Tuning a minibinder against a NodB homology domain-containing protein

The target, a NodB homology domain-containing protein from Actinomycetes: MTGSRPPAVRLRHLAAPLFALTVTLAAASPAGASTGHPTPTIVDTARGHGTVVSYTFDDGPNPVDTPRLLAVLRARHVRAVFCVQGDHAREYPALVRRIAAEGHLLCNHSLKHDDLGTWTVDQIRADLLATNAAIRAAVPHAHIPYFRAPFGSWGATPEVAAGLGMQPLGWRLAITDWEPPGTDELVRRLMDGITPGAVVLMHDGGGDRSQTVEAVNRTIPLLRAAGYRFTLPARGH

The starting design, a 77-residue minibinder: MAKTLFIQQIGKDSLKVYDEKGKELKISESGIFPNEDNPDEIVVYFVYKDDYVGGYYNLKTKKLISFNPDYDLEAVE

Modelled complex:
């Protein structure tokens, strides 16, 4: 028994604006900000102008490679998009919370990674809603601004995703890191294949992604030396 | 039922956290990040009992919404 009774006065500070993020929220440029409503257009470009690139990762979370990838991204000060499977979000809710907590954006990648390309609108809507519910069971009120169709098999998914508030997210460069071809080859594919404005498709789940993690770690400083800035994918507007 | 924790910003990206009785809790890391998709919102987090606890804080409405189902969060001065 502590004998200390009245923290209640401190606990009653409900109206004060207690958090400040200094300055870096410069009024978003109307052209450079991702402030529009999602559209059924499949986006494959990074936000901003000039030599920008976005890294994106499908099929996670994975208990081995996702934490290692998150550590690399944090150390390198890069924010990315994680297109998570709903069943993996159910299995690893703490990793979904870490993705959100470390400032990354979430993306719906279907419930079980089914090929949605021939599904009806109603079947797609049910799957995407169930996936969002799985993510929000881990992260209540999660922002889920993107959707990416498994296998790039879009079918009717772009319209359904946009209607649910999610931007269909494609890619300009896929490096097929799931083969896997070896870390040096992944580095080569990234350095040779990235062009200004690229959204890059990689994976943090669906198999051993240790090569992807190391390629991300090696290529971030190389791309910065080549004049690239890391941004997030565009949204419609 | 979710427990209420009280969070206080003590630096640019650092926090103190208290329970309902005013006891300061031990946390292993904390951070504050912009929401790159919503300029009116920040992400505030800390690690407590090996889990990520935190939420979305809206700079205009001053509402803090927890993203961990085990905890509700309130900001304090």

In the starting complex, the binder's strands lie against the target's helical residues R97, R98, A101 and E102 and the loop from V139 to H143. Several binder side chains gather around target F19, while binder D37 forms salt bridges with target R47 and R235. Every structure and outcome here is a computed prediction, and none comes from an assay. Each mutant is compared with the baseline, the best design so far, and all swaps are in the binder.

The first mutant is F33Y+A75F+V76T. Binder F33 lies against target R79, A101, E102 and G103, while A75 meets target F19 and V76 grazes target H13. The combination is predicted to be neutral, so the baseline stands. The binder shifts, Y33 keeps the old contacts except R79, and neither F75 nor T76 settles on the target. The added hydroxyl at 33 seems tolerable here.

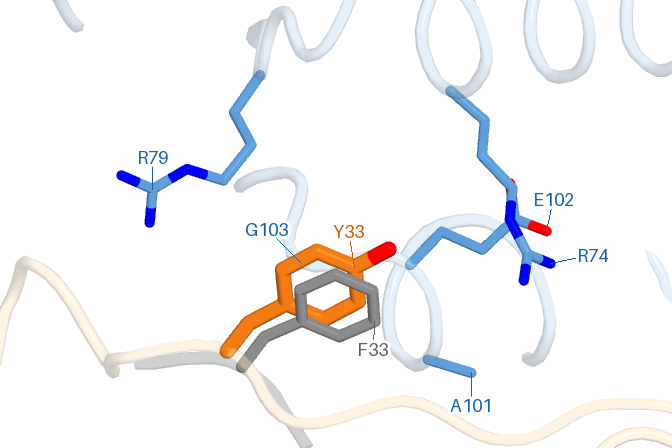
F33Y near target R74, R79 and A101 to G103, with the old side chain gray, the new one orange and target residues blue. These views use one predicted model apiece and draw its polar contacts as dashes; the text counts only contacts that most of the models share.

K21L replaces a loop lysine that has no lasting contact with the target. Predicted affinity is essentially unchanged, and the swap is not kept. The leucine finds no partner either, although binder Q9 picks up target L18.

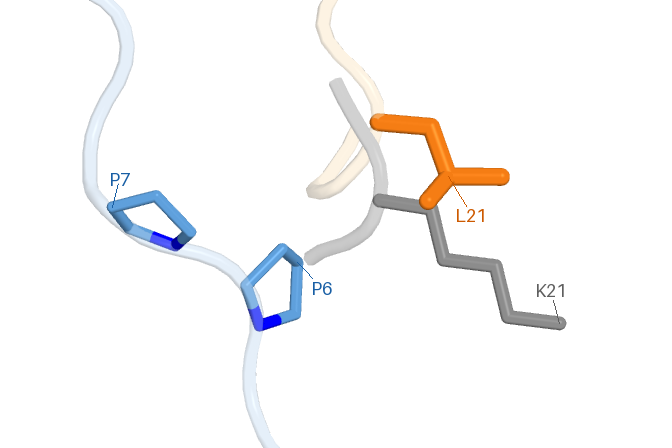
K21L, shown with target P6 and P7.

Next comes Y45V+P69Y+A75Y. Binder Y45 hydrogen-bonds to target R74 and rests on A101, P69 touches target R97 and P140, and A75 touches target F19. This mutant is predicted to bind worse and is dropped. No reliable pose emerges, so the contacts cannot say which swap is responsible.

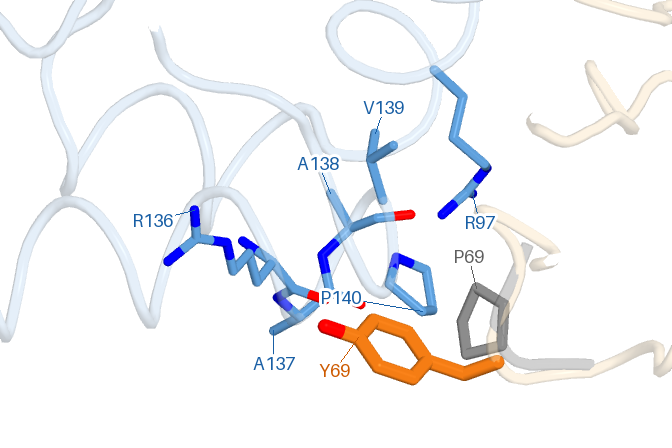
P69Y laid onto the baseline pose, with target R97 and R136 to P140.

V43I+Y45S alters two residues on the binder's fourth strand. Both touch target A101, and Y45 also has its hydrogen bond to target R74. Predicted affinity rises, and this becomes the baseline. In a shifted pose, both new residues still meet A101, and S45 hydrogen-bonds to its backbone. A short hydroxyl side chain may suit this close approach to the helix, though the two swaps cannot be credited separately.

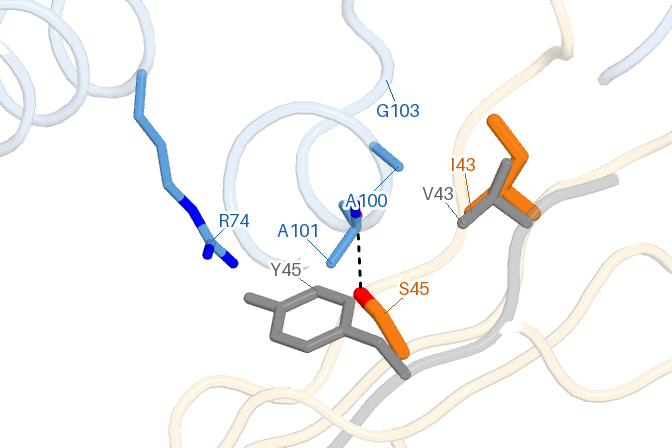
Y45S and V43I beside target R74, A100, A101 and G103.

In F33Y+F67K, two phenylalanines change: F33, which covers target A101 to G103, and F67, which lies on target A101 and V139. The pair is predicted to be strongly deleterious and is discarded. The binder has no dependable pose. Since F33Y was tolerated in an earlier combination, the lysine is the likelier cause, perhaps because it brings positive charge to a nonpolar patch near target R97.

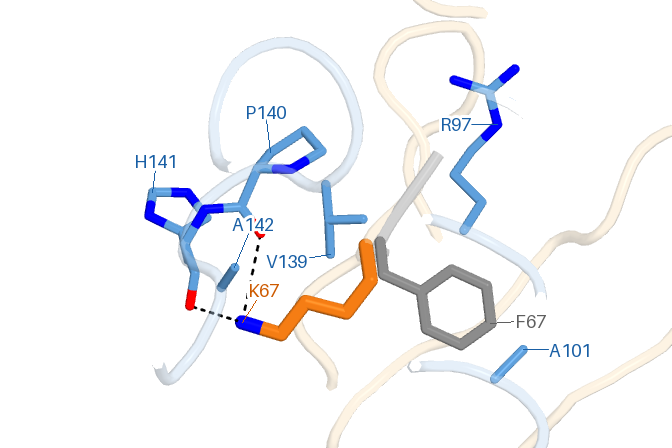
F67K with target R97, A101 and V139 to A142.

E29Y+N35D changes two loop residues. Binder E29 forms a salt bridge with target R74, and N35 only brushes target L105 and H143. Predicted affinity falls, so the baseline is retained. Tyrosine cannot make that salt bridge, but with two swaps and no trustworthy pose, this explanation is tentative.

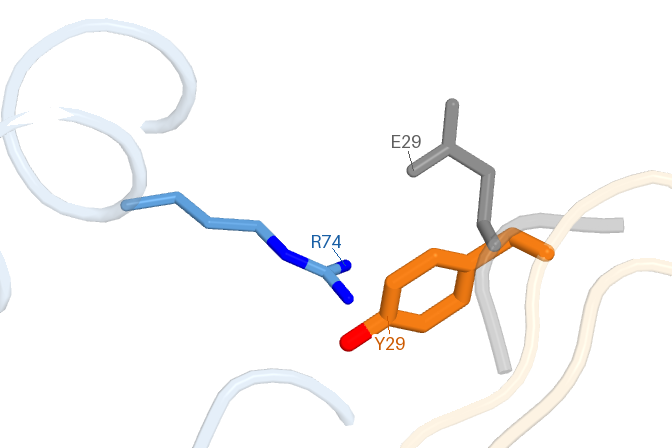
E29Y laid onto the baseline pose, next to target R74.

N68H concerns a loop asparagine resting against target R97. The swap is predicted to be beneficial and is carried forward. H68 touches the same arginine, so no new partner explains the gain. Its flat ring may simply fit against the arginine better than the smaller amide does.

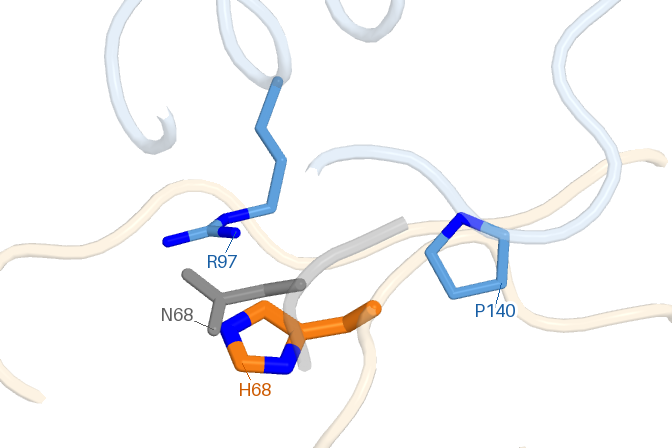
N68H beside target R97 and P140.

The next mutant is Y52M+K62R. Binder Y52 lies across target R97, R98 and A101 and hydrogen-bonds to R98, whereas K62 has no stable target contact. The result is computed to be highly unfavorable, and neither swap is kept. M52 touches target R98, A101 and E102 but loses R97 and the hydrogen bond, and R62 stays off the interface. Binder E29 gains interactions with target R74 and R98, yet these do not compensate. A flexible methionine probably substitutes poorly for a ring against the arginines.

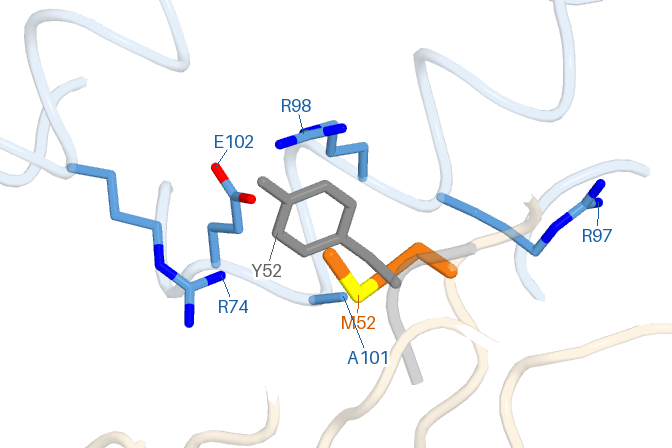
Y52M among target R74, R97, R98, A101 and E102.

P39I+E41N+F67W involves P39, which has no regular target partner, E41, which hydrogen-bonds to target H143, and F67, on target A101 and V139. It is predicted to bind worse and is set aside. W67 additionally reaches target A100, but I39 and N41 hold nothing, and binder I43 leaves target A101. Either the lost hydrogen bond or crowding by tryptophan could be the cause.

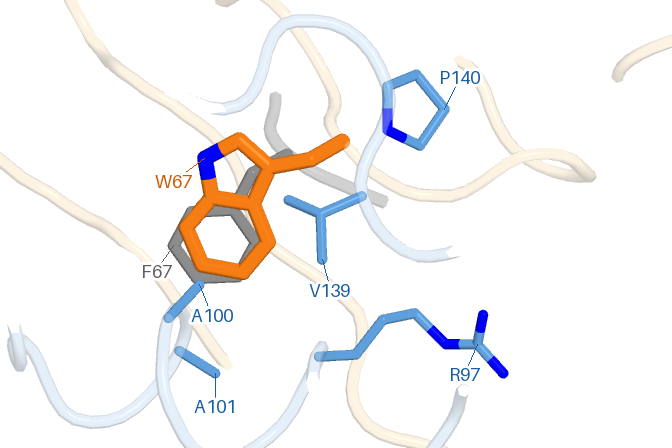
F67W with target R97, A100, A101, V139 and P140.

F67N alone replaces the ring on target A101 and V139 with a small amide. Predicted affinity rises, giving a new baseline. N67 touches target V139 and H141 and hydrogen-bonds to the H141 backbone. The binder also moves, bringing its L59 onto target V23. The patch has nonpolar side chains but accessible backbone, which an uncharged polar group can apparently exploit.

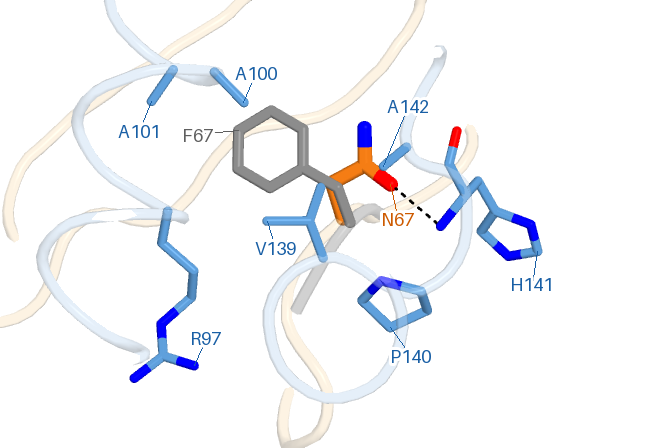
F67N near target R97, A100, A101 and V139 to A142.

Y52W+N67Q+E77Q follows. Binder Y52 now touches target R97 and R98, with a hydrogen bond to the latter; N67 has its V139 and H141 contacts; and E77 rests on target A15 and A16. The mutant is predicted to bind better, and all three swaps are adopted. W52 spans target R97, R98 and E102, while Q77 comes away from the target. Q67 touches target A100 and V139 and hydrogen-bonds to the backbone of A101. The longer amide may reach a better anchor, but this mutant cannot apportion the gain.

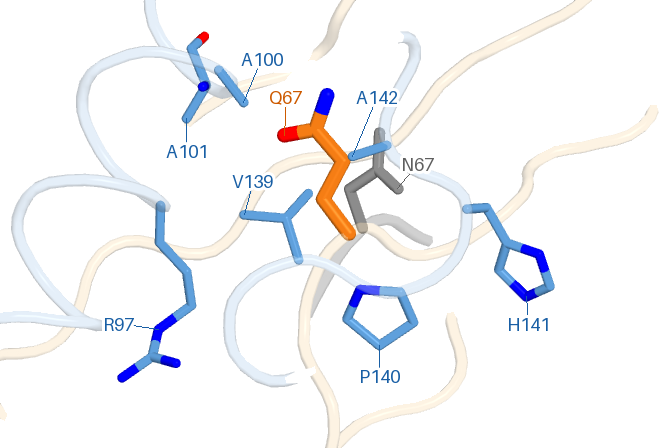
N67Q with target R97, A100, A101 and V139 to A142.

In Q8K+E20L+W52V, binder Q8 only skims target L11 and E20 skims target P6 and P7, while W52 covers target R97, R98 and E102. Predicted affinity falls sharply, and the baseline holds. The pose moves, K8 and L20 make no lasting contact, and V52 keeps only R98. As with methionine, losing the ring at 52 is the likely cause, although other swaps accompany it both times.

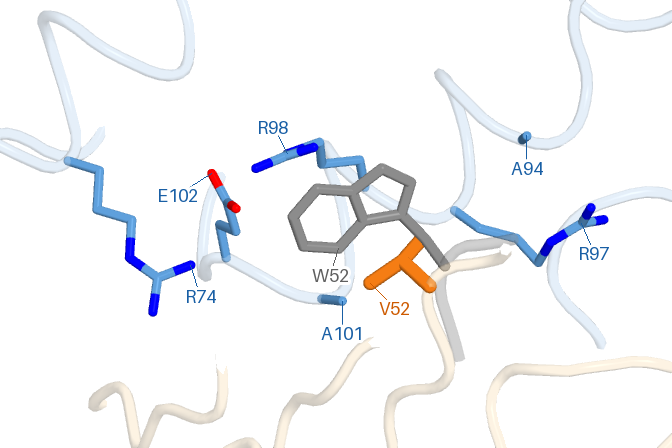
W52V with target R74, A94, R97, R98, A101 and E102.

F33R+E36S changes F33, now against target R74 and A101 to G103, and E36. That glutamate touches target L232, forms a salt bridge with R79 and hydrogen-bonds through its backbone to R47. The pair is predicted to be severely deleterious and is rejected. In an altered pose, R33 hydrogen-bonds to the target A101 backbone but sits near the like charge of R79, and S36 keeps only the backbone bond. Adding a positive charge while removing a negative one probably suits this arginine-rich surface badly.

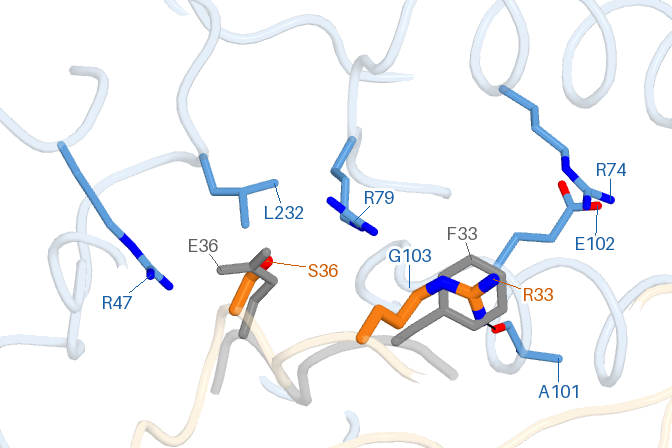
E36S and F33R with target R47, R74, R79, A101 to G103 and L232.

H68D puts an acid in place of the histidine lying against target R97. This mutant is predicted to bind far worse and is not kept. Despite its opposite charge, D68 makes no salt bridge and only grazes target R97 and P140. Binder W52 also loses R97, and F33 loses target A101. Both asparagine and histidine rest on this arginine, suggesting that close contact matters more here than charge.

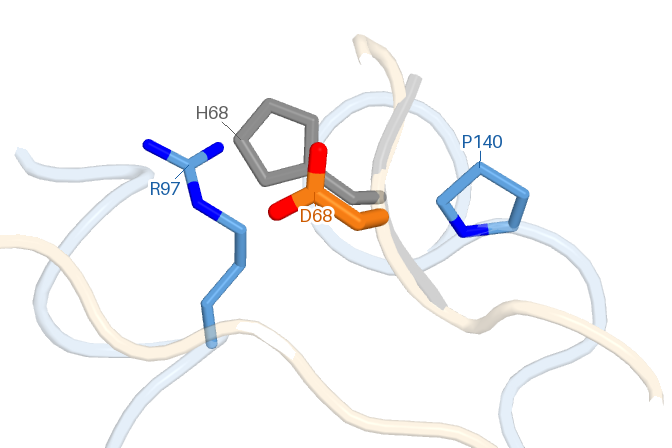
H68D beside target R97 and P140.

W52Y restores the original residue in place of the tryptophan on target R97, R98 and E102. The swap is predicted to be neutral, and W52 stays. Y52 touches R98 and hydrogen-bonds to it, so either ring appears adequate, even without the R97 contact. The earlier gain from Y52W+N67Q+E77Q therefore probably owes more to the other two swaps.

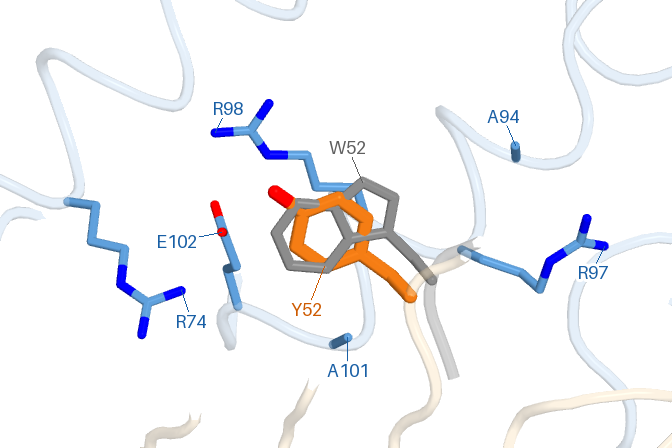
W52Y with target R74, A94, R97, R98, A101 and E102.

I7V shortens a strand residue that initially touched target F19 but has no steady partner in the present baseline. Predicted affinity scarcely moves, and I7 is retained. V7 only brushes F19, consistent with a position now at the margin of the interface.

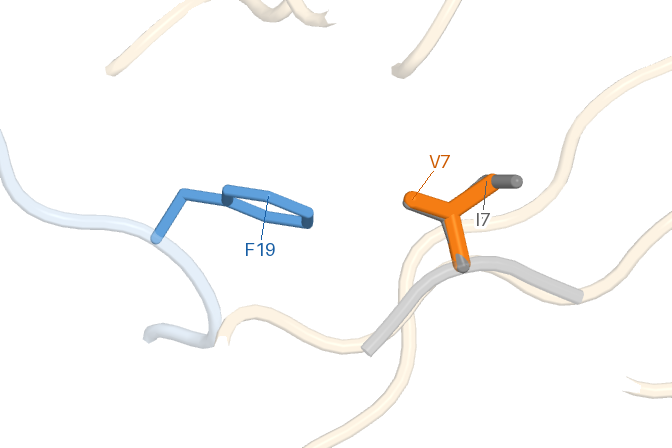
I7V next to target F19.

S45V replaces the serine that rests on target A101 and hydrogen-bonds to its backbone. It is computed to be very unfavorable and is discarded. V45 still touches A101 but has no hydroxyl for the bond. Binder E29 and S30 lose their backbone bonds to target R74, and F33 slips off A101. The missing hydroxyl, the branched shape or both probably disturb the surrounding fit, which may also help explain the earlier mutant containing Y45V.

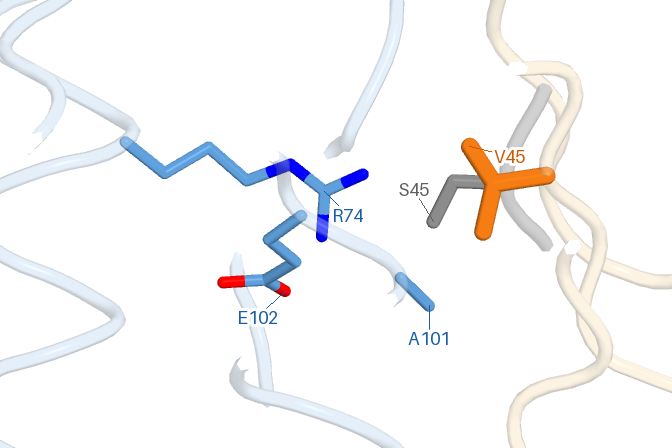
S45V with target R74, A101 and E102.

The best design overall carries V43I+Y45S+Y52W+F67Q+N68H+E77Q. It has a confidently modelled interface and is predicted to bind far better than the starting design.

Its sequence is: MAKTLFIQQIGKDSLKVYDEKGKELKISESGIFPNEDNPDEIIVSFVYKDDWVGGYYNLKTKKLISQHPDYDLEAVQ

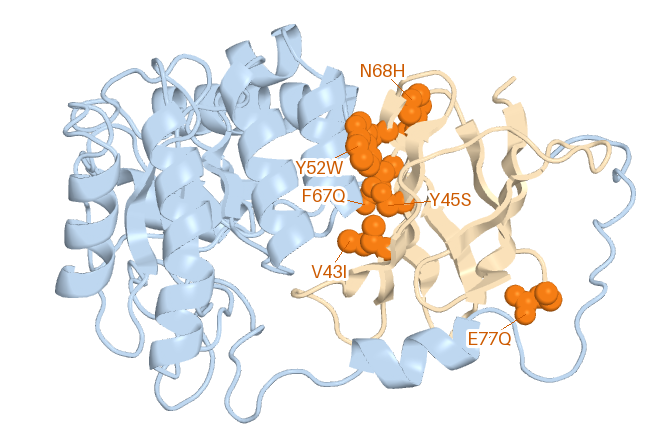
The final complex, with the target pale blue, the binder pale orange and side chains that differ from the start as orange spheres.

The predictions favor a binder that fits closely along the target helix from R97 to E102 and hydrogen-bonds to its backbone at A101. That means serine at binder position 45 and an uncharged amide at 67, with F33 and I43 packed around the same alanine. Against target R97 and R98, they favor an aromatic ring at 52, either tryptophan or tyrosine, and histidine at 68.

Around this center, the favored design keeps acidic E36 and D37 facing target R79, R47 and R235, and backbone bonds from binder 29 and 30 to target R74. Binder I42, V44 and Y57 cover target F19, though these positions and D37 are never varied.

The clearest swaps to avoid are valine at 45 and aspartate at 68, each predicted to be very costly alone. Evidence from combined swaps also argues against nonaromatic residues at 52, positive charge at 33 or 67, and removing the acid at 36.